# Minibinder mutations against an Oceanispirochaeta STAS domain-containing protein

The target is a STAS domain-containing protein from Oceanispirochaeta.

Target sequence: MPPKKQEVLELSGNLDIRQAEDLHETLKKLSSGKTNIVLDFSKAEDIDFAIVQLLFSFKKSLADQKRKLIFKDVNEKVESKIILCDFKSLLQEN

Starting minibinder: QPNPFFDSRLYRRLAARSRRGGAYLAALMEFAAGAKGFDPREAAREAIRELRRLLRRLRRKRSPQAREIMRQIRRQVRYLEEVLRQ

A model of the two together, with the target as the first chain:
Amino acid sequence: MPPKKQEVLELSGNLDIRQAEDLHETLKKLSSGKTNIVLDFSKAEDIDFAIVQLLFSFKKSLADQKRKLIFKDVNEKVESKIILCDFKSLLQEN
Amino acid sequence: QPNPFFDSRLYRRLAARSRRGGAYLAALMEFAAGAKGFDPREAAREAIRELRRLLRRLRRKRSPQAREIMRQIRRQVRYLEEVLRQ
């Protein structure tokens, strides 16, 4: 049986409400799979509270399936906003 | 499993008031509805309580970043309150 691969979703630019519908559709497709998911923030510049909430809901859905959501290369601005929103647990492994 | 938030009457009211706000709320509630026993009106009430709790804590920070987040949260609370009035 080949090694199980993690699926990677690259996020870029300013993550805000204008991208919410497209992001939701992508996350919904990933939720129906079976792998852990890596969110690659290397090209992300900023994040709105709306997107933080969407990602938290996605993490909860994966946790119910015993799947992990992994944050990679989060810059300080994005990290600060997530922590200020009281979503520090979003960044933690579990 | 059907998502009750997409009942056309409620969704259409949200979309008519703000396409961006309605789309955001629809996306959030669709992920929440993946959990069993989803009630969109009760979810909105709980969201408002959590958002108001966060607003009180952020008010004490007094930073530009906190003020930006507070503006986004107040807009979201306003949309949710409007939903509950209908």

All structures and binding outcomes here are computer predictions, not measurements.

## I73V + Y79F

I73V + Y79F is predicted to improve binding over the starting design and becomes the template for further mutations. In the binder's fourth helix, the smaller Val73 still rests against target Phe49, while neither aromatic residue at position 79 makes steady contact. The binder shifts, and its Ala27 and Glu30 lose interactions with target His24. These contacts do not explain the gain.

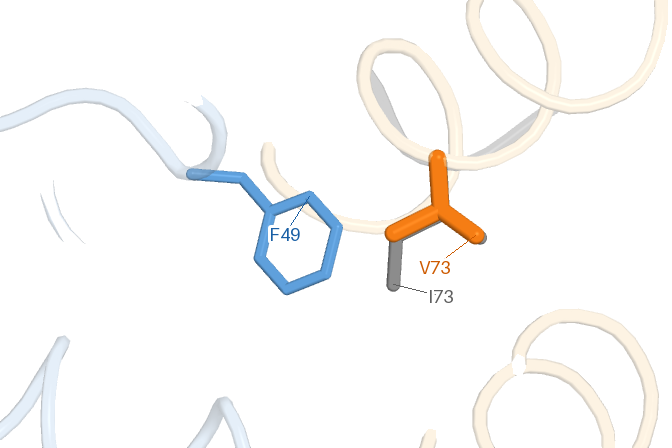
I73V beside target Phe49, with the old side chain gray, the new one orange and target residues blue. These views use one predicted model apiece and draw its polar contacts as dashes; the text counts only contacts that most of the models share.

## Y24R + K61E

With Y24R + K61E, predicted binding is much weaker, and the template stands. Binder Tyr24, in the second helix, lies against target Ile17 and Ala50, and Lys61, in the third, against target Leu84. The variant has no reliable placement. Arginine may suit the nonpolar patch poorly, though the charge reversal at position 61 could also contribute.

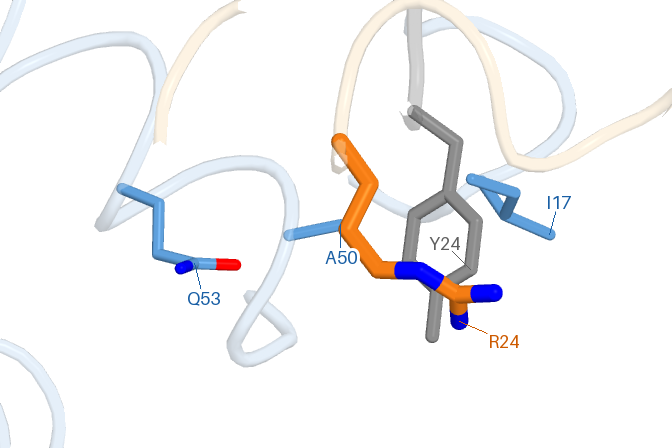
Y24R with target Ile17, Ala50 and Gln53.

## A35E + Q76R

A35E + Q76R ranks lower and is discarded. Binder Ala35 is a loop residue without lasting target contact, whereas Gln76 touches target Phe49 and hydrogen bonds to target Gln53. A longer, charged arginine might disturb that arrangement, but the variant's binding mode is uncertain.

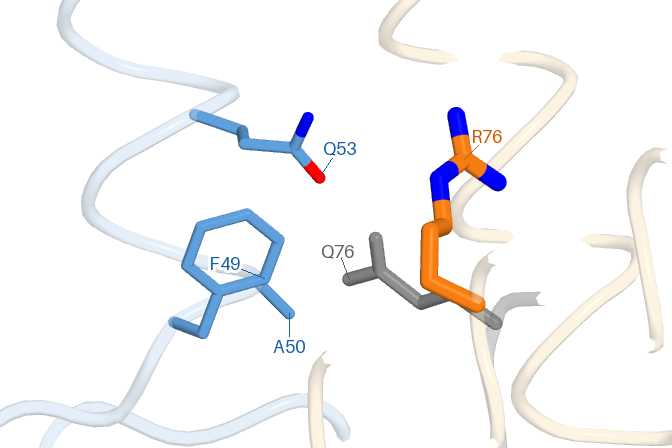
Q76R with target Phe49, Ala50 and Gln53.

## Y24W + R57H

Y24W + R57H is predicted to impair binding and is not kept. The mutations enlarge the binder ring against target Ile17 and Ala50 and replace the arginine that forms a salt bridge with target Asp86. Histidine, shorter and mostly neutral, is unlikely to preserve that bridge. No dependable complex emerges, and either mutation could be responsible.

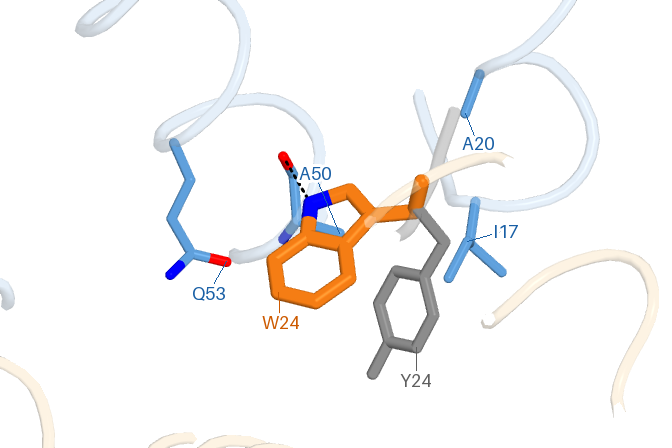
Y24W with target Ile17, Ala20, Ala50 and Gln53.

## A66P + E68R

A66P + E68R ranks far below the template, which remains in place. Binder Ala66 only grazes target Leu84, while Glu68 pairs with target Lys81 despite lying near acidic target Asp46. The model cannot place the variant with confidence. Proline may distort the fourth helix, and arginine would put a like charge beside Lys81.

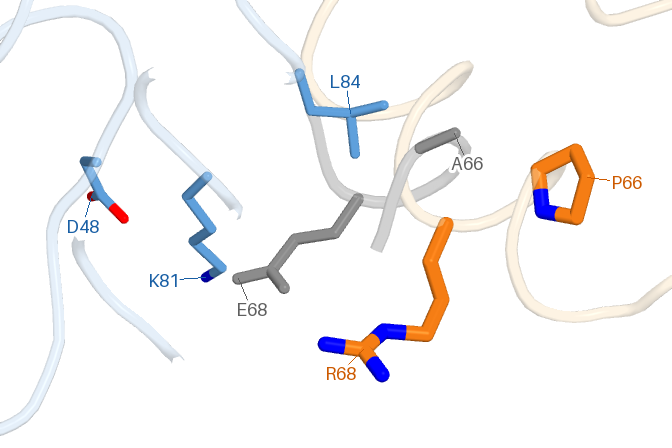
A66P + E68R laid onto the template's pose, with target Asp48, Lys81 and Leu84.

## L54Y + A66G

Predicted binding is much weaker for L54Y + A66G, and both mutations are dropped. Binder Leu54, in the third helix, fits against target Phe49 and Cys85. Tyrosine may be too bulky there, and glycine at position 66 may loosen the fourth helix. Without a reliable complex, both explanations are tentative.

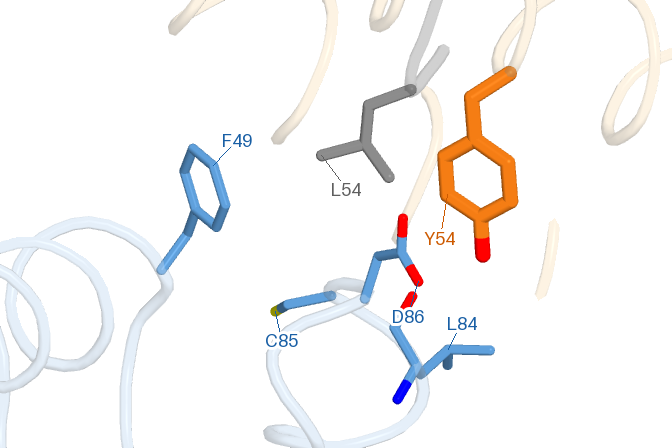
L54Y laid onto the template's pose, with target Phe49, Leu84, Cys85 and Asp86.

## F31S + L54W

F31S + L54W is predicted to impair binding severely, leaving the template unchanged. Binder Phe31 only brushes target Gln53 and Ser57 in this template, although it makes broad contact in the starting design. Serine removes its ring, while tryptophan may crowd target Phe49 and Cys85. The variant's position is unresolved.

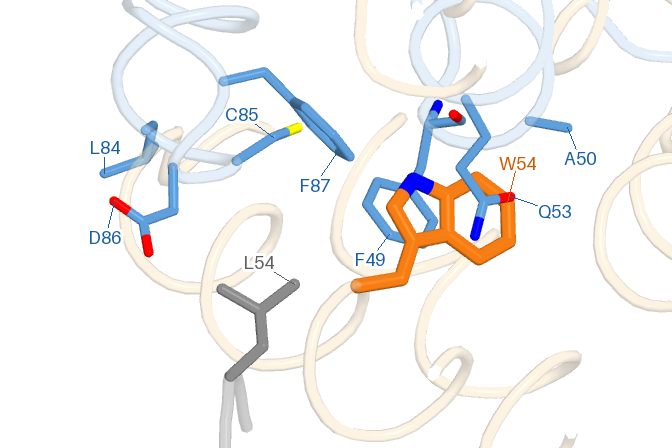
L54W laid onto the template's pose, with target Phe49, Ala50, Gln53 and Leu84 through Phe87.

## Y24W + L51D

Y24W + L51D ranks higher and becomes the template. Binder Trp24 retains tyrosine's contacts with target Ile17 and Ala50 and adds a hydrogen bond to the Ala50 backbone. Asp51 touches target Phe49, as leucine did. The binder shifts, bringing its Arg20, Ala27 and Leu28 against target Arg18, His24 and Gln53, respectively. Since Y24W also appears in a lower-ranking design, its effect may depend on the accompanying mutation, which there was R57H.

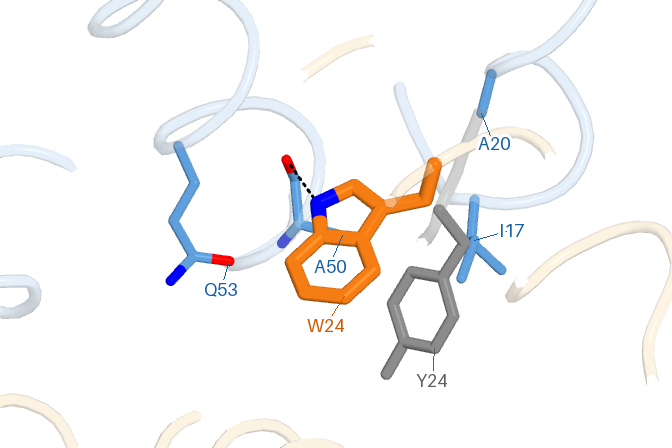
Y24W with target Ile17, Ala20, Ala50 and Gln53.

## L58I + E68Y

L58I + E68Y gives much weaker predicted binding and is set aside. Binder Ile58 keeps leucine's contact with target Leu84. Tyr68 touches and hydrogen bonds to target Asp48 but gives up the salt bridge to target Lys81. Binder Trp24 gains contact with target Gln53, while binder Asp51, Ile69 and Gln72 each lose a packing partner. The missing bridge plausibly contributes to the decline.

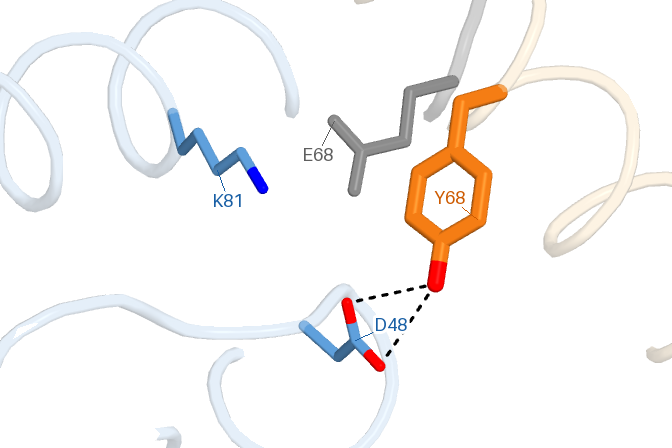
E68Y with target Asp48 and Lys81.

## L58Y + E68K

L58Y + E68K ranks far lower, so the template is retained. The mutations enlarge the binder side chain against target Leu84 and reverse the charge facing target Lys81. No trustworthy complex is obtained. Every design replacing Glu68 so far fares badly, suggesting that the acid matters, though each carries another mutation.

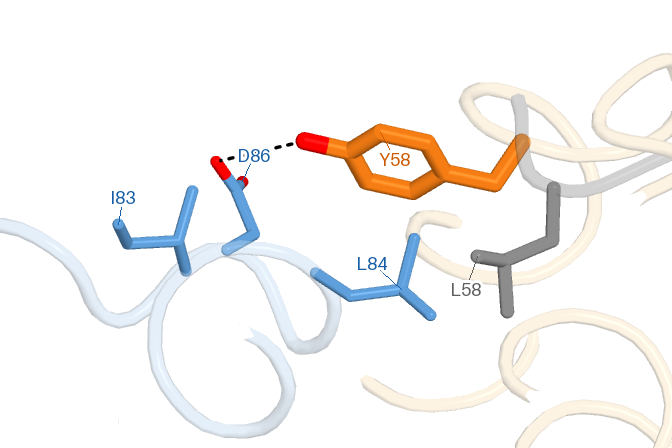
L58Y with target Ile83, Leu84 and Asp86.

## R20Q + A26K

R20Q + A26K is predicted to improve binding and is carried forward. In the binder's second helix, Gln20 preserves contact with target Ile17 and Arg18, and Lys26, like alanine, only skims target His24. Binder Arg57 loses packing against target Asp86. Removing a positive charge beside Arg18 may relieve repulsion.

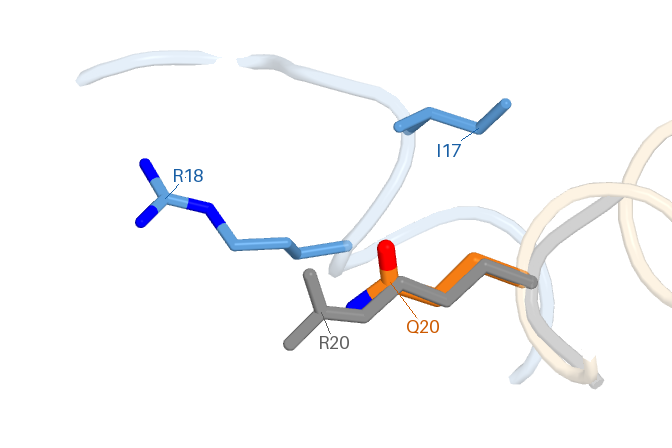
R20Q with target Ile17 and Arg18.

## A23S + I69S

For A23S + I69S, predicted binding is far weaker, and neither mutation is adopted. Binder Ala23 touches target Glu21, and Ile69 nestles against target Lys81, Leu84 and Cys85. The variant cannot be positioned reliably, but a small, polar serine at position 69 would probably leave that largely nonpolar patch poorly covered.

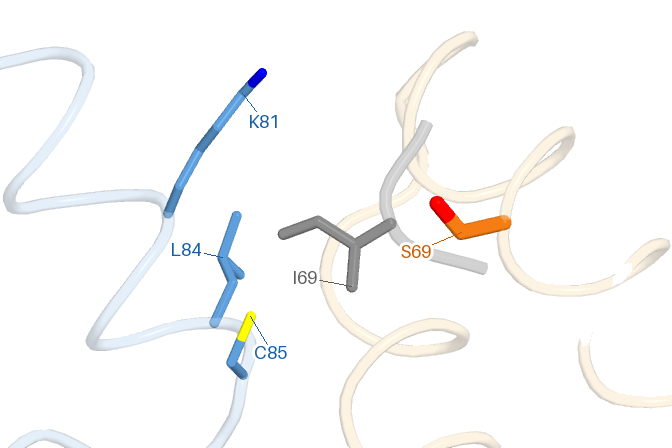
I69S laid onto the template's pose, with target Lys81, Leu84 and Cys85.

## L28M

L28M yields stronger predicted binding and joins the template. Binder Leu28 packs against target Gln53, whereas methionine extends that packing to target Leu54 and Ser57. The gain belongs to this mutation alone, probably because the longer, flexible side chain follows the target helix more closely.

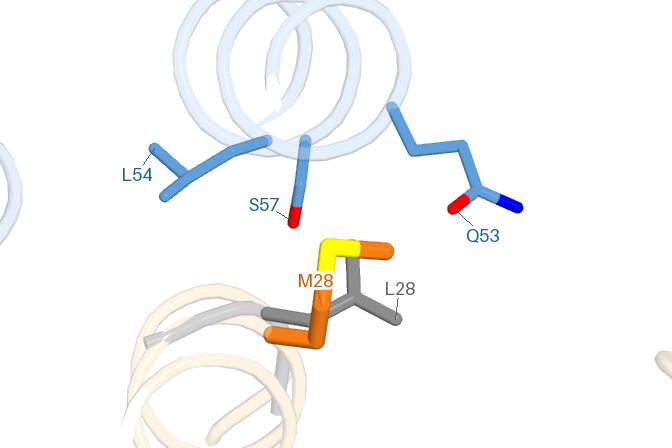
L28M with target Gln53, Leu54 and Ser57.

## A27Q + F31L

A27Q + F31L ranks much lower and is rejected. Binder Phe31 now spans target His24, Leu27, Leu54, Ser57, Phe58 and Ser61, of which leucine reaches only Ser57. Binder Gln27 keeps target Leu54 but loses His24, and binder Gln20, Ala23 and Trp24 also shed contacts. Both the missing ring and a larger residue at position 27 may unseat the second helix.

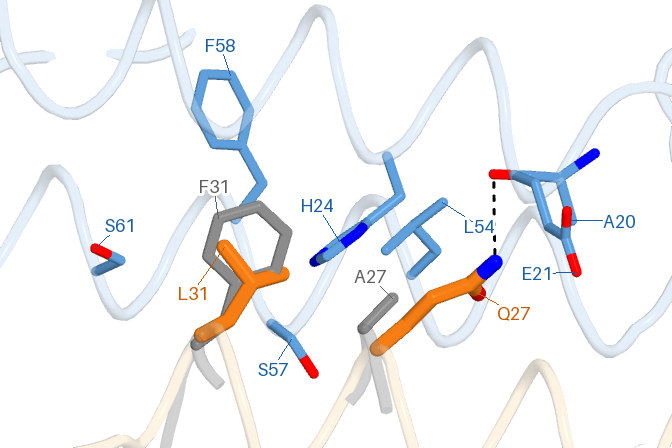
A27Q + F31L with target Ala20, Glu21, His24, Leu54, Ser57, Phe58 and Ser61.

## D51S + Q76L

D51S + Q76L is predicted to impair binding greatly, and the template stays. Binder Ser51 has only marginal contact with target Phe49. Leu76 touches target Phe49 and Ala50 but cannot form glutamine's hydrogen bond to target Gln53. Binder Glu30 also loses packing against target His24. The added nonpolar contact apparently fails to offset these losses.

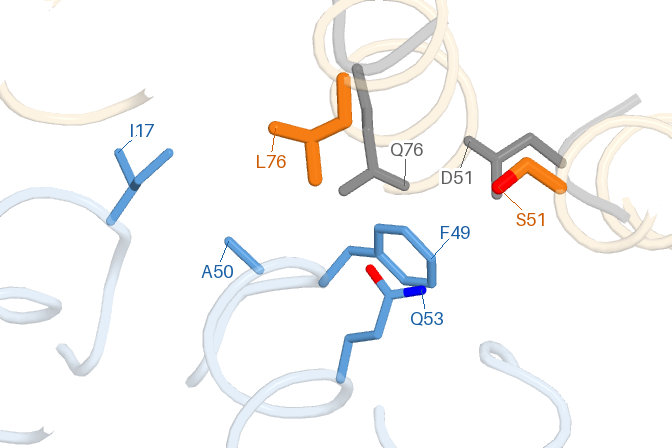
D51S + Q76L with target Ile17, Phe49, Ala50 and Gln53.

## G37P + A43M

G37P + A43M ranks higher and becomes the template. Neither binder position touches the target steadily before or after mutation, so contacts offer no explanation. Pro37 might stiffen its loop, or Met43, in the third helix, might improve internal packing.

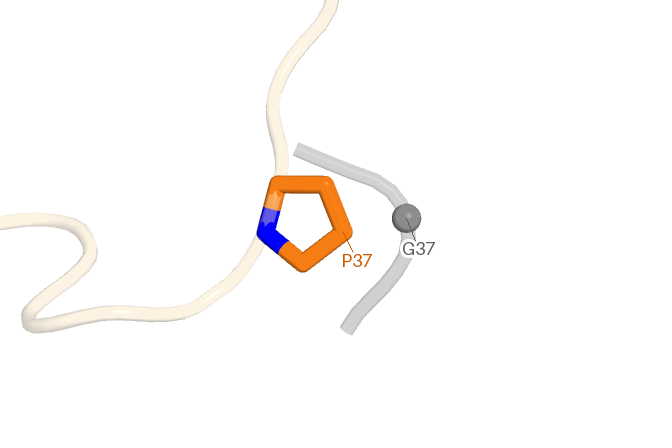
G37P with the previous binder laid onto the new pose and no target residue close enough to draw.

## Q20R + V83L

Predicted binding is weaker with Q20R + V83L, which is not retained. Binder Arg20 still touches target Ile17 and Arg18 but brings a like charge close to the latter. Position 83 makes no steady contact in either form. Binder Trp24 and Met28 lose hydrogen bonds, and Phe31 loses target Ser61. Together with R20Q + A26K, this suggests a preference for glutamine, although neither design isolates it.

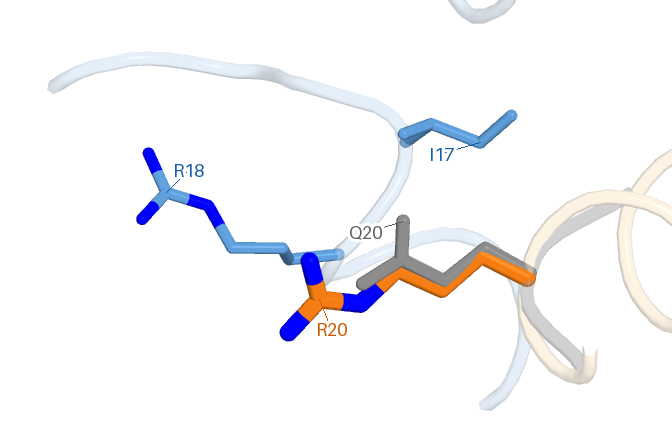
Q20R with target Ile17 and Arg18.

## Final design and target preferences

The best design is the template obtained with G37P + A43M. It also carries R20Q, Y24W, A26K, L28M, L51D, I73V and Y79F, and ranks far above the start, with a confidently predicted interface.

Final sequence: QPNPFFDSRLYRRLAARSRQGGAWLKAMMEFAAGAKPFDPREMAREAIREDRRLLRRLRRKRSPQAREIMRQVRRQVRFLEEVLRQ

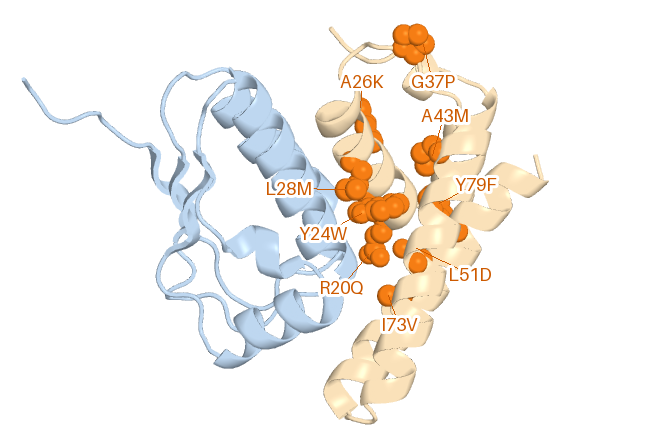
The final complex, with the target pale blue, the binder pale orange and side chains that differ from the start as orange spheres.

Along the binder's second helix, the predictions favor large side chains beside a small Ala27: Trp24 against target Ile17, Ala50 and Gln53, flexible Met28 along target Gln53, Leu54 and Ser57, and aromatic Phe31 between the helices bearing target His24 and Phe58. Neutral Gln20 appears to suit the neighborhood of target Arg18.

On the third and fourth helices, they favor aliphatic Leu54, Leu58, Ile69 and Val73 over the patch formed by target Phe49, Leu84 and Cys85. Polar partners complete the interface, with binder Glu30, Arg57 and Glu68 forming salt bridges to target Lys28, Asp86 and Lys81, respectively, and binder Gln76 hydrogen bonding to target Gln53.

The predictions argue against bulky aromatics at binder position 54, smaller residues at 31 or 69, positive charge at 20 or 24, replacing Arg57, Glu68 or Gln76, and helix breakers at 66. Apart from L28M, these preferences are inferred from paired mutations and modelled contacts.